Fitting a nanobody to the acidic, oily face of a carrier domain

A protein surface that mixes oily side chains with carboxylates asks two things of a binder. The oily parts reward close covering, while the acids are costly to bury unless something replaces their water. The site here, on a carrier domain-containing protein from Actinomycetes, has both within a few helical turns.

The target sequence: MSDRKTQADIEDDLRKVIAEIFPHQQVELTSATPLFNGGLSLNSTQMIELTLAFETFYDIELEPELLTTENFATLGSLSELLEELLDDEVSPV

The starting nanobody: EVQLVESGGGLVQAGGSLRLSCVASGITEGLKGMAWYRQPPGNERDWVATIRRSREVYADSVKGRFTVSRDNAKNTLYLQMNSLEPEDTATYYCWDLKRLIWGQGTLVTVSS

Computed backbone of the complex, before any changes:
């Protein structure tokens, strides 16, 4: 039985983390929900806050090169990145 | 059962300093990532600082004035607050990011 988290599992984890650190946000968080250009509308400080939170939650450390607008565009894109990073076979070519 | 207890809050004049402590009990594996938050009276809770491994990151409003640190042997998180301003008046909470657990808070009041 696989214990790997799927993208959907990671989106659920991130919803919990977001609810803890941004408890007054009432935006529905779907895969398509933007994180900083609309949707959640996080500013740069809040993006740092969220990044540190999920790095700790998963015990990972994102390389600075991965902190891109593409990876952080939506809940879905961030969750997809995290799914790749949590996989045993994460190795850039 | 893991519990976080903050201490060190109090009344201080503007320009003064305080050191807050957050002691974690019931932990068998040491502190992971920890953060300080604060809630000003009548306002929402604001992020202050996070410490994880060897990284310390601060909100812009406290950079250069506050320093977060920890002592894993004592399972204790610290916040050194210097050059305090009345706007720093808040209840300060520690937060265990891995376990999603909050402390009960310690009140800091900065008088002008």
């Amino acid at each position: 039985m696989s214990d790997r988290k799927t993208q959907a599992d990671i989106e659920d984890d991130l919803r919990k983390v977001i609810a803890e650190i941004f408890p007054h946000q009432q935006v529905e968080l779907t895969s398509a929900t933007p994180l900083f250009n609309g949707g959640l509308s996080l500013n740069s400080t809040q993006m740092i806050e969220l990044t540190l939170a999920f790095e700790t939650f998963y015990d990972i450390e994102l390389e600075p090169e991965l902190l891109t607008t593409e990876n952080f565009a939506t809940l879905g894109s961030l969750s997809e990145l995290l799914e790749e990073l949590l996989d045993d076979e994460v190795s850039p070519v | 059962e893991v519990q976080l207890v903050e201490s060190g809050g109090g009344l201080v004049q503007a320009g003064g300093s305080l050191r807050l402590s957050c002691v974690a009990s019931g932990i068998t594996e040491g502190l992971k990532g920890m953060a300080w938050y604060r809630q000003p009276p009548g306002n929402e809770r604001d992020w202050v600082a996070t410490i994880r491994r060897s990284r310390e990151v601060y909100a812009d409003s406290v950079k250069g004035r506050f320093t977060v640190s920890r002592d894993n042997a004592k399972n204790t998180l610290y916040l050194q607050m210097n050059s305090l301003e009345p706007e720093d008046t808040a209840t300060y909470y520690c937060w265990d990011l891995k376990r999603l657990i909050w402390g009960q808070g310690t009140l800091v009041t900065v008088s002008s």

Residues are numbered sequentially along each chain, without an antibody scheme. All the structures and outcomes here come from computation, and none from experiment.

The target's helices present I21, L52, A53, T56 and F57 among the acids E20, E49 and E55, and an adjoining loop carries D59, I60 and E61. The nanobody meets E49 with framework residues Y37 and W47, the acidic loop with three CDR2 arginines, and I21 and F57 with CDR3. Each mutant is made from, and compared with, the best design so far, which I call the template.

If the binder takes on T50Y, its engagement with the target will likely be impaired. T50, in CDR2, rests against the target's L52. With tyrosine there, the model finds no reliable way to seat the binder. The extra bulk or the position of the hydroxyl could be responsible, but there are no new contacts to settle it.

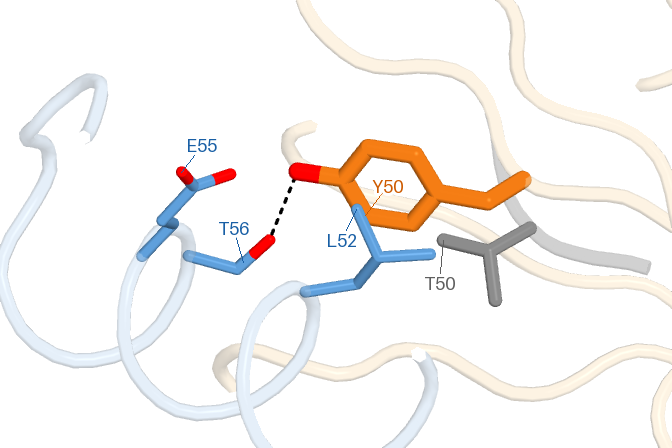
T50Y near the target's L52, E55 and T56, with the old side chain in gray, the new one in orange and target residues in blue. Throughout, dashed lines are the polar contacts of just the one model drawn; the text follows the consensus of the predictions, so the two can differ.

One would expect the G33I mutant to bind more weakly than the template. G33, in CDR1, only grazes the target's T56. Isoleucine might seem able to extend that contact, but the modelled complex becomes uncertain, perhaps because a branched side chain has no room there.

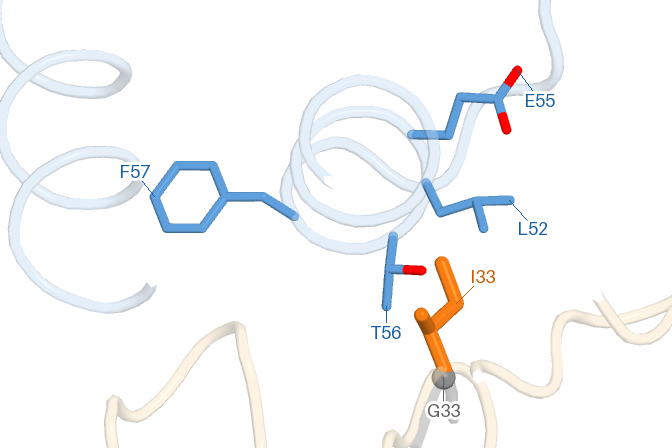
G33I laid onto the template's pose, with the target's L52, E55, T56 and F57.

The W95V/L100R mutant has its predicted binding judged worse. In the template's CDR3, W95 lies against the target's E20 and I21, and L100 against F57. Shrinking one and charging the other leaves no dependable pose. Both changes plausibly remove nonpolar cover, though their effects cannot be separated.

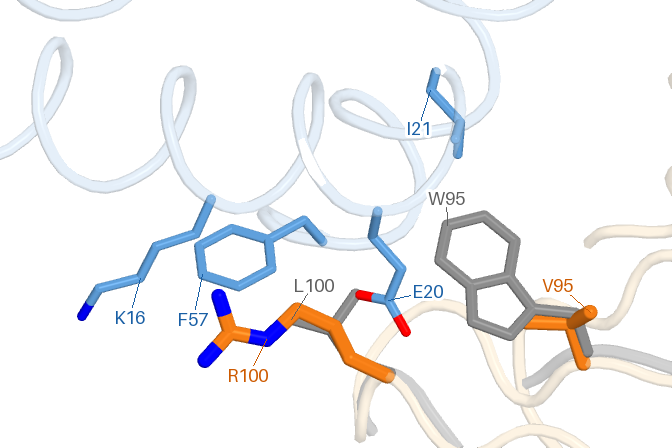
W95V/L100R beside the target's K16, E20, I21 and F57.

If the binder undergoes R52F, its complex is predicted to form far more readily. The CDR2 arginine looks well employed: it makes a salt bridge to the target's D59 and hydrogen bonds to T56 and the backbone of E55 and I60. Phenylalanine gives these up and lies against E55, T56, D59 and I60. The binder's R53 also settles onto I60 and E61, while its K98 stops packing against the target's F57. A rigid ring may cover this surface more cheaply than a flexible charge that must shed its water. R52F joins the template.

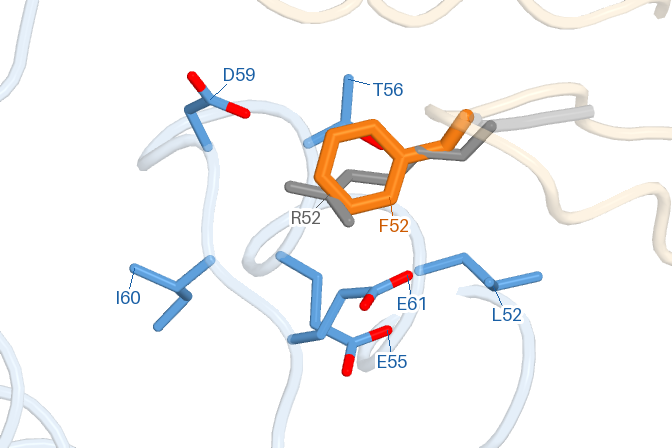
R52F among the target's L52, E55, T56, D59, I60 and E61.

Consider R53F/R55F, which is predicted to worsen binding greatly. The binder's R53 pairs with the target's D59 and E61 and hydrogen bonds to the D59 backbone, while its R55 pairs with the target's E55. With both replaced, no convincing complex emerges. The acids probably need at least one of these positive partners.

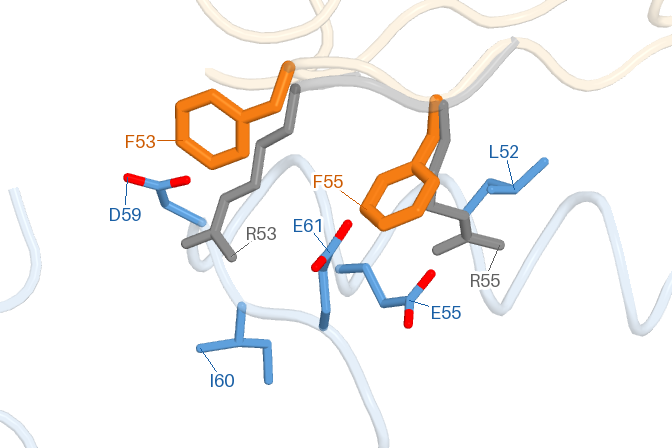
R53F/R55F laid onto the template's pose, with the target's L52, E55, D59, I60 and E61.

Under T50V, the computed affinity moves sharply downward. Valine has almost the shape of threonine and should suit the target's oily L52, yet the binder loses its well-defined placement. The old contact does not explain so large an effect.

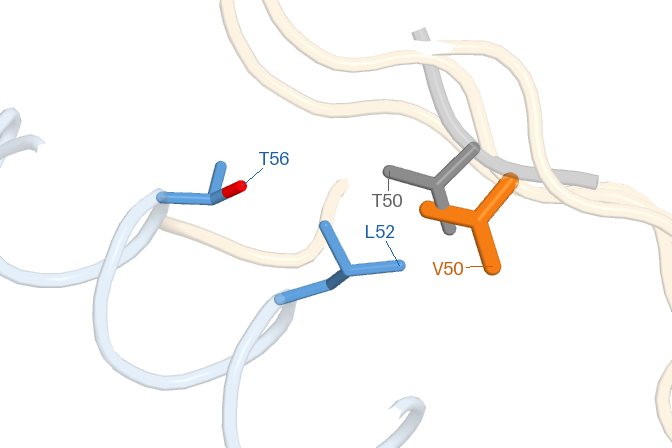
T50V next to the target's L52 and T56.

With G33S, engagement will likely be badly impaired. Serine is a modest addition beside the target's T56, but the pose again becomes unreliable. That suggests either very little space or a CDR1 backbone shape that depends on glycine.

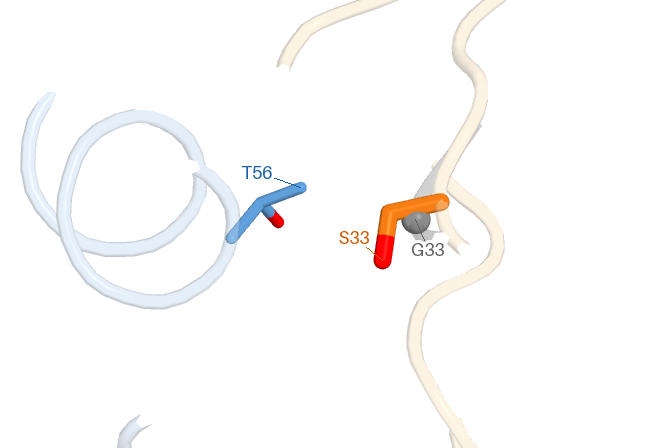
G33S and the target's T56.

One would expect R53I to bind much more weakly than the template. Isoleucine could in principle cover the target's I60, but it cannot replace the salt bridges to D59 and E61 or the side-chain hydrogen bond to the backbone. The model cannot place this mutant with confidence. Here R55 is intact, so losing R53 alone is enough, probably because the loop needs its polar grip.

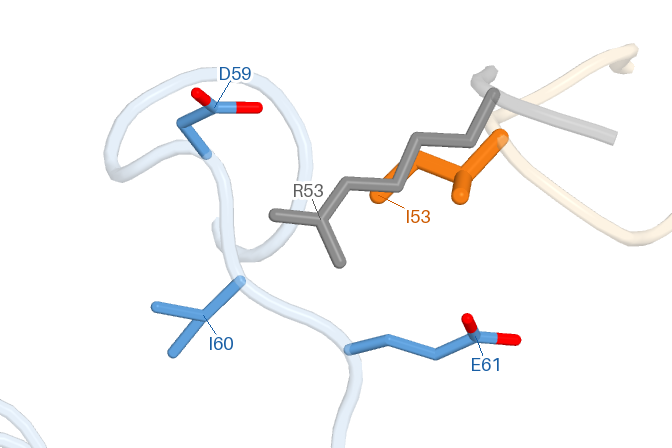
R53I facing the target's D59, I60 and E61.

Predicted binding for F52K/E56L is judged far worse. Lysine makes a salt bridge to the target's E55 and a hydrogen bond to the I60 backbone, but the ring's broad packing disappears. The binder's R53 also loses its hydrogen bond to the D59 backbone and its packing on I60 and E61. Binder position 56 has no steady target contact as glutamate or leucine. That points toward the lysine, in keeping with the earlier arginine, although the second change could act indirectly.

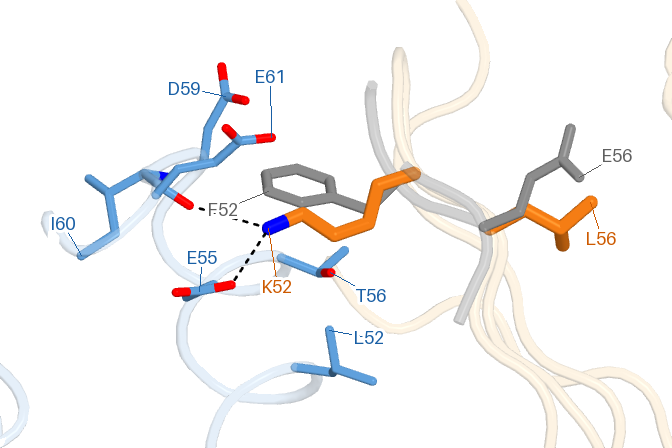
F52K/E56L with the target's L52, E55, T56, D59, I60 and E61.

If the binder undergoes G33Q/L97F, the complex is expected to form far less readily. L97, in CDR3, sits on the target's A53 and T56, and G33 borders the same threonine. Enlarging both leaves no trustworthy pose. Crowding is plausible, but other replacements of G33 are harmful alone, so this says little about phenylalanine at 97.

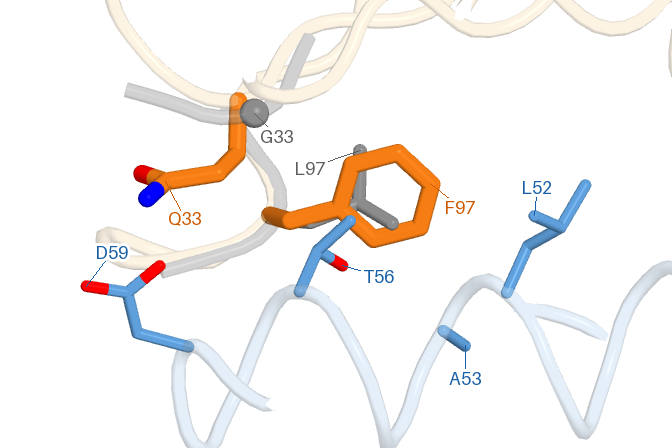
G33Q/L97F around the target's L52, A53, T56 and D59.

Consider V57T, which tends to leave predicted binding about where it is. The binder's V57, in CDR2, touches the target's L52, and threonine keeps that contact with a similar branched shape. A hydroxyl seems tolerable here but offers no clear gain, so the template keeps valine.

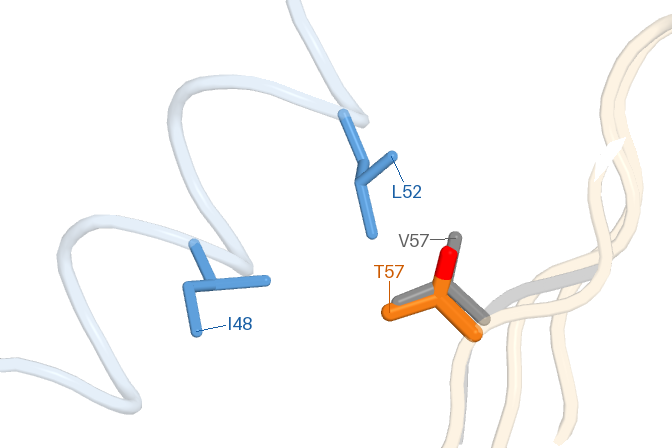
V57T beside the target's I48 and L52.

Under T50R/V57L, the modelled affinity drops steeply. Both original residues lean on the target's L52, and with both enlarged the binder has no settled position. A charge against leucine is a likely liability, but the change at 57 may contribute too.

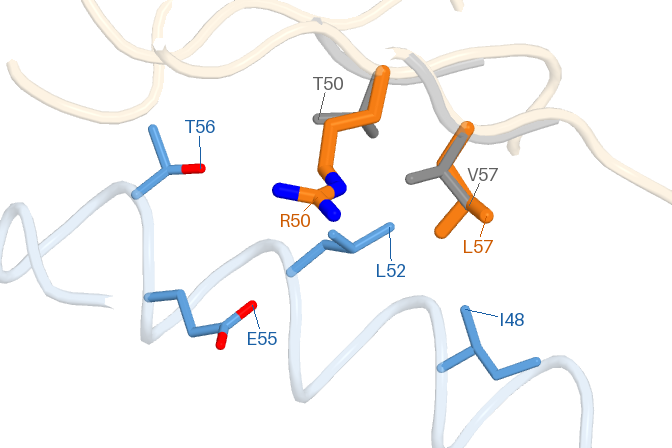
T50R/V57L laid onto the template's pose, with the target's I48, L52, E55 and T56.

If the binder takes on G33E, its engagement will likely be severely impaired. The light touch on the target's T56 gives way to an uncertain complex. An added carboxylate near an acidic surface may hurt, but oily and neutral polar replacements also fare poorly, so the loss of glycine itself is the simpler explanation.

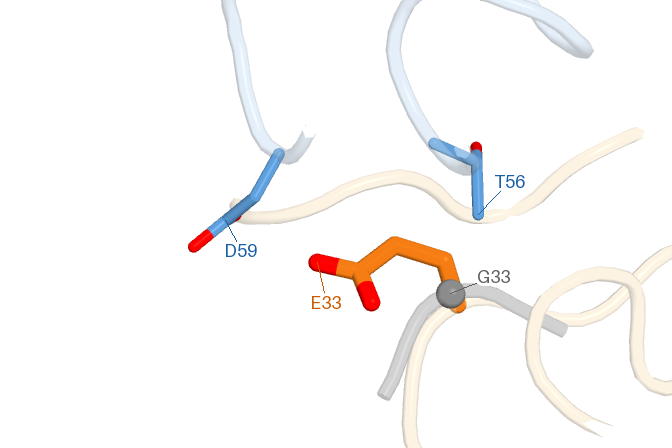
G33E near the target's T56 and D59.

One would expect R55H to bind more weakly than the template. The binder's arginine forms a salt bridge with the target's E55 and lies along E61. Histidine, shorter and mostly uncharged, loses the bridge and only brushes E61. Reach and charge both seem useful here.

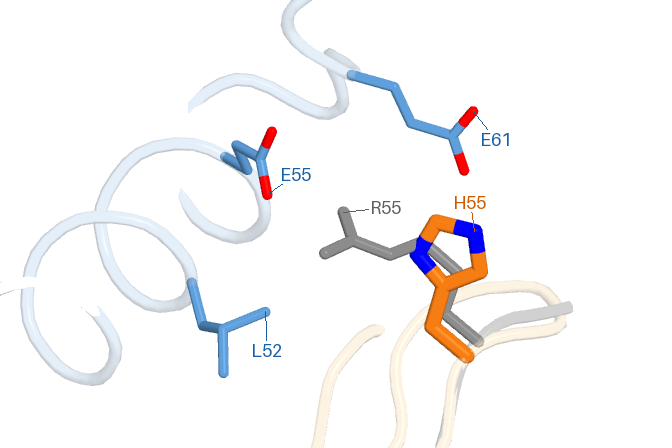
R55H with the target's L52, E55 and E61.

The T50L mutant's computed binding is judged far worse. Leucine against the target's L52 sounds like a natural pairing, but no credible pose results. As with valine, simply making this position oilier is not enough, and the contacts do not reveal why.

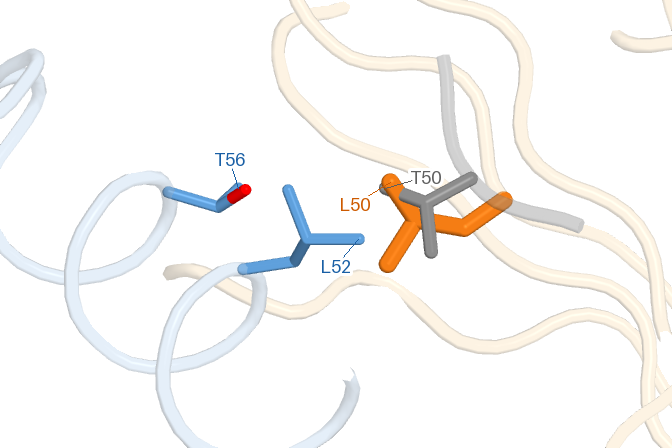
T50L next to the target's L52 and T56.

If the binder undergoes L97V/K98P, the complex is predicted to form far more readily. In CDR3, residue 97 shifts from the target's A53 and T56 to T56 and F57. Proline gives up the hydrogen bond from K98 to the F57 backbone and only skims T56 and F57. Elsewhere, the binder's T50 gains packing on the target's T56, L100 on K16, and W102 on E20, while W47 leaves T45 and F52 leaves D59 and I60. A more compact, stiffer loop may let the whole binder reseat, though neither change can be credited alone. Both enter the template.

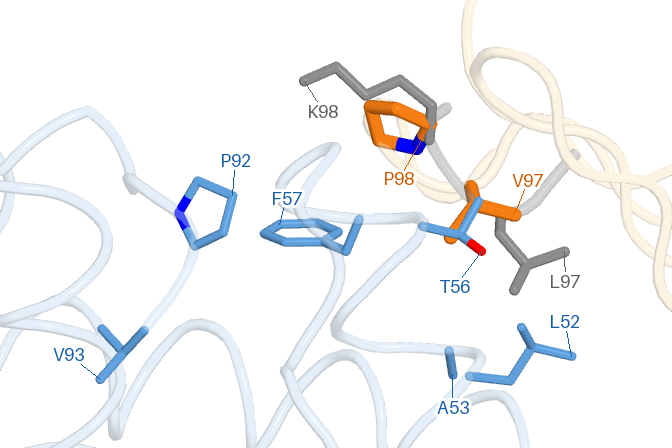
L97V/K98P with the target's L52, A53, T56, F57, P92 and V93.

Consider T50F, which is predicted to improve binding. Threonine now touches the target's L52 and T56, and phenylalanine keeps both while reaching A53. The binder's R53 regains packing on I60 but loses its salt bridge to D59, F52 loses contact with E61, and the framework's D46 comes near the like-charged target E49. A flat ring without a hydroxyl may fit this patch in a way that tyrosine, valine and leucine do not. Those were tried before the CDR3 changes, however, so the new loop may be what makes room. T50F is kept.

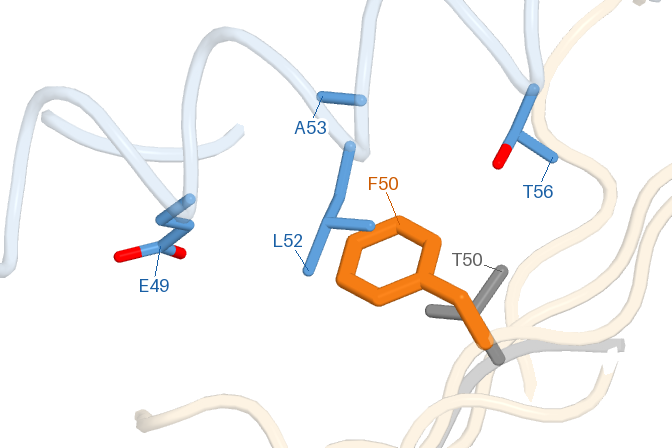
T50F against the target's E49, L52, A53 and T56.

The best design is therefore T50F/R52F/L97V/K98P, with a confidently modelled interface and far better predicted binding than the starting nanobody.

Its sequence: EVQLVESGGGLVQAGGSLRLSCVASGITEGLKGMAWYRQPPGNERDWVAFIFRSREVYADSVKGRFTVSRDNAKNTLYLQMNSLEPEDTATYYCWDVPRLIWGQGTLVTVSS

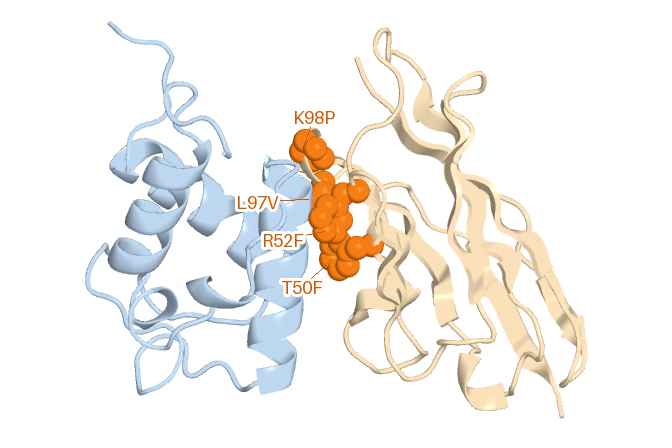
The final complex, with the target in pale blue, the binder in pale orange and the side chains that differ from the start as orange spheres.

For this target, the predictions favor close nonpolar cover over the helix that runs from L52 to F57. The binder's F50 spans the target's L52, A53 and T56, F52 covers E55 and T56, and V97, paired with P98, fits against T56 and F57. Binder position 57 takes either valine or threonine beside L52. At the acidic edge, the predictions favor long positive side chains, with R53 on the target's D59 and I60, and R55 bridging E55 and E61.

The final model also rests on retained binder residues: Y37 and W47 at the target's E49, W95 over E20, I21 and A53, L100 on K16 and F57, and W102 hydrogen bonding to E20. None of these was changed alone, so their individual worth is less certain.

The predictions argue against replacing the binder's G33, putting a positive charge at 52, or removing the arginines at 53 and 55. They also warn against treating oily residues as interchangeable at 50, where only phenylalanine helps, and only alongside the altered CDR3 has it been tried.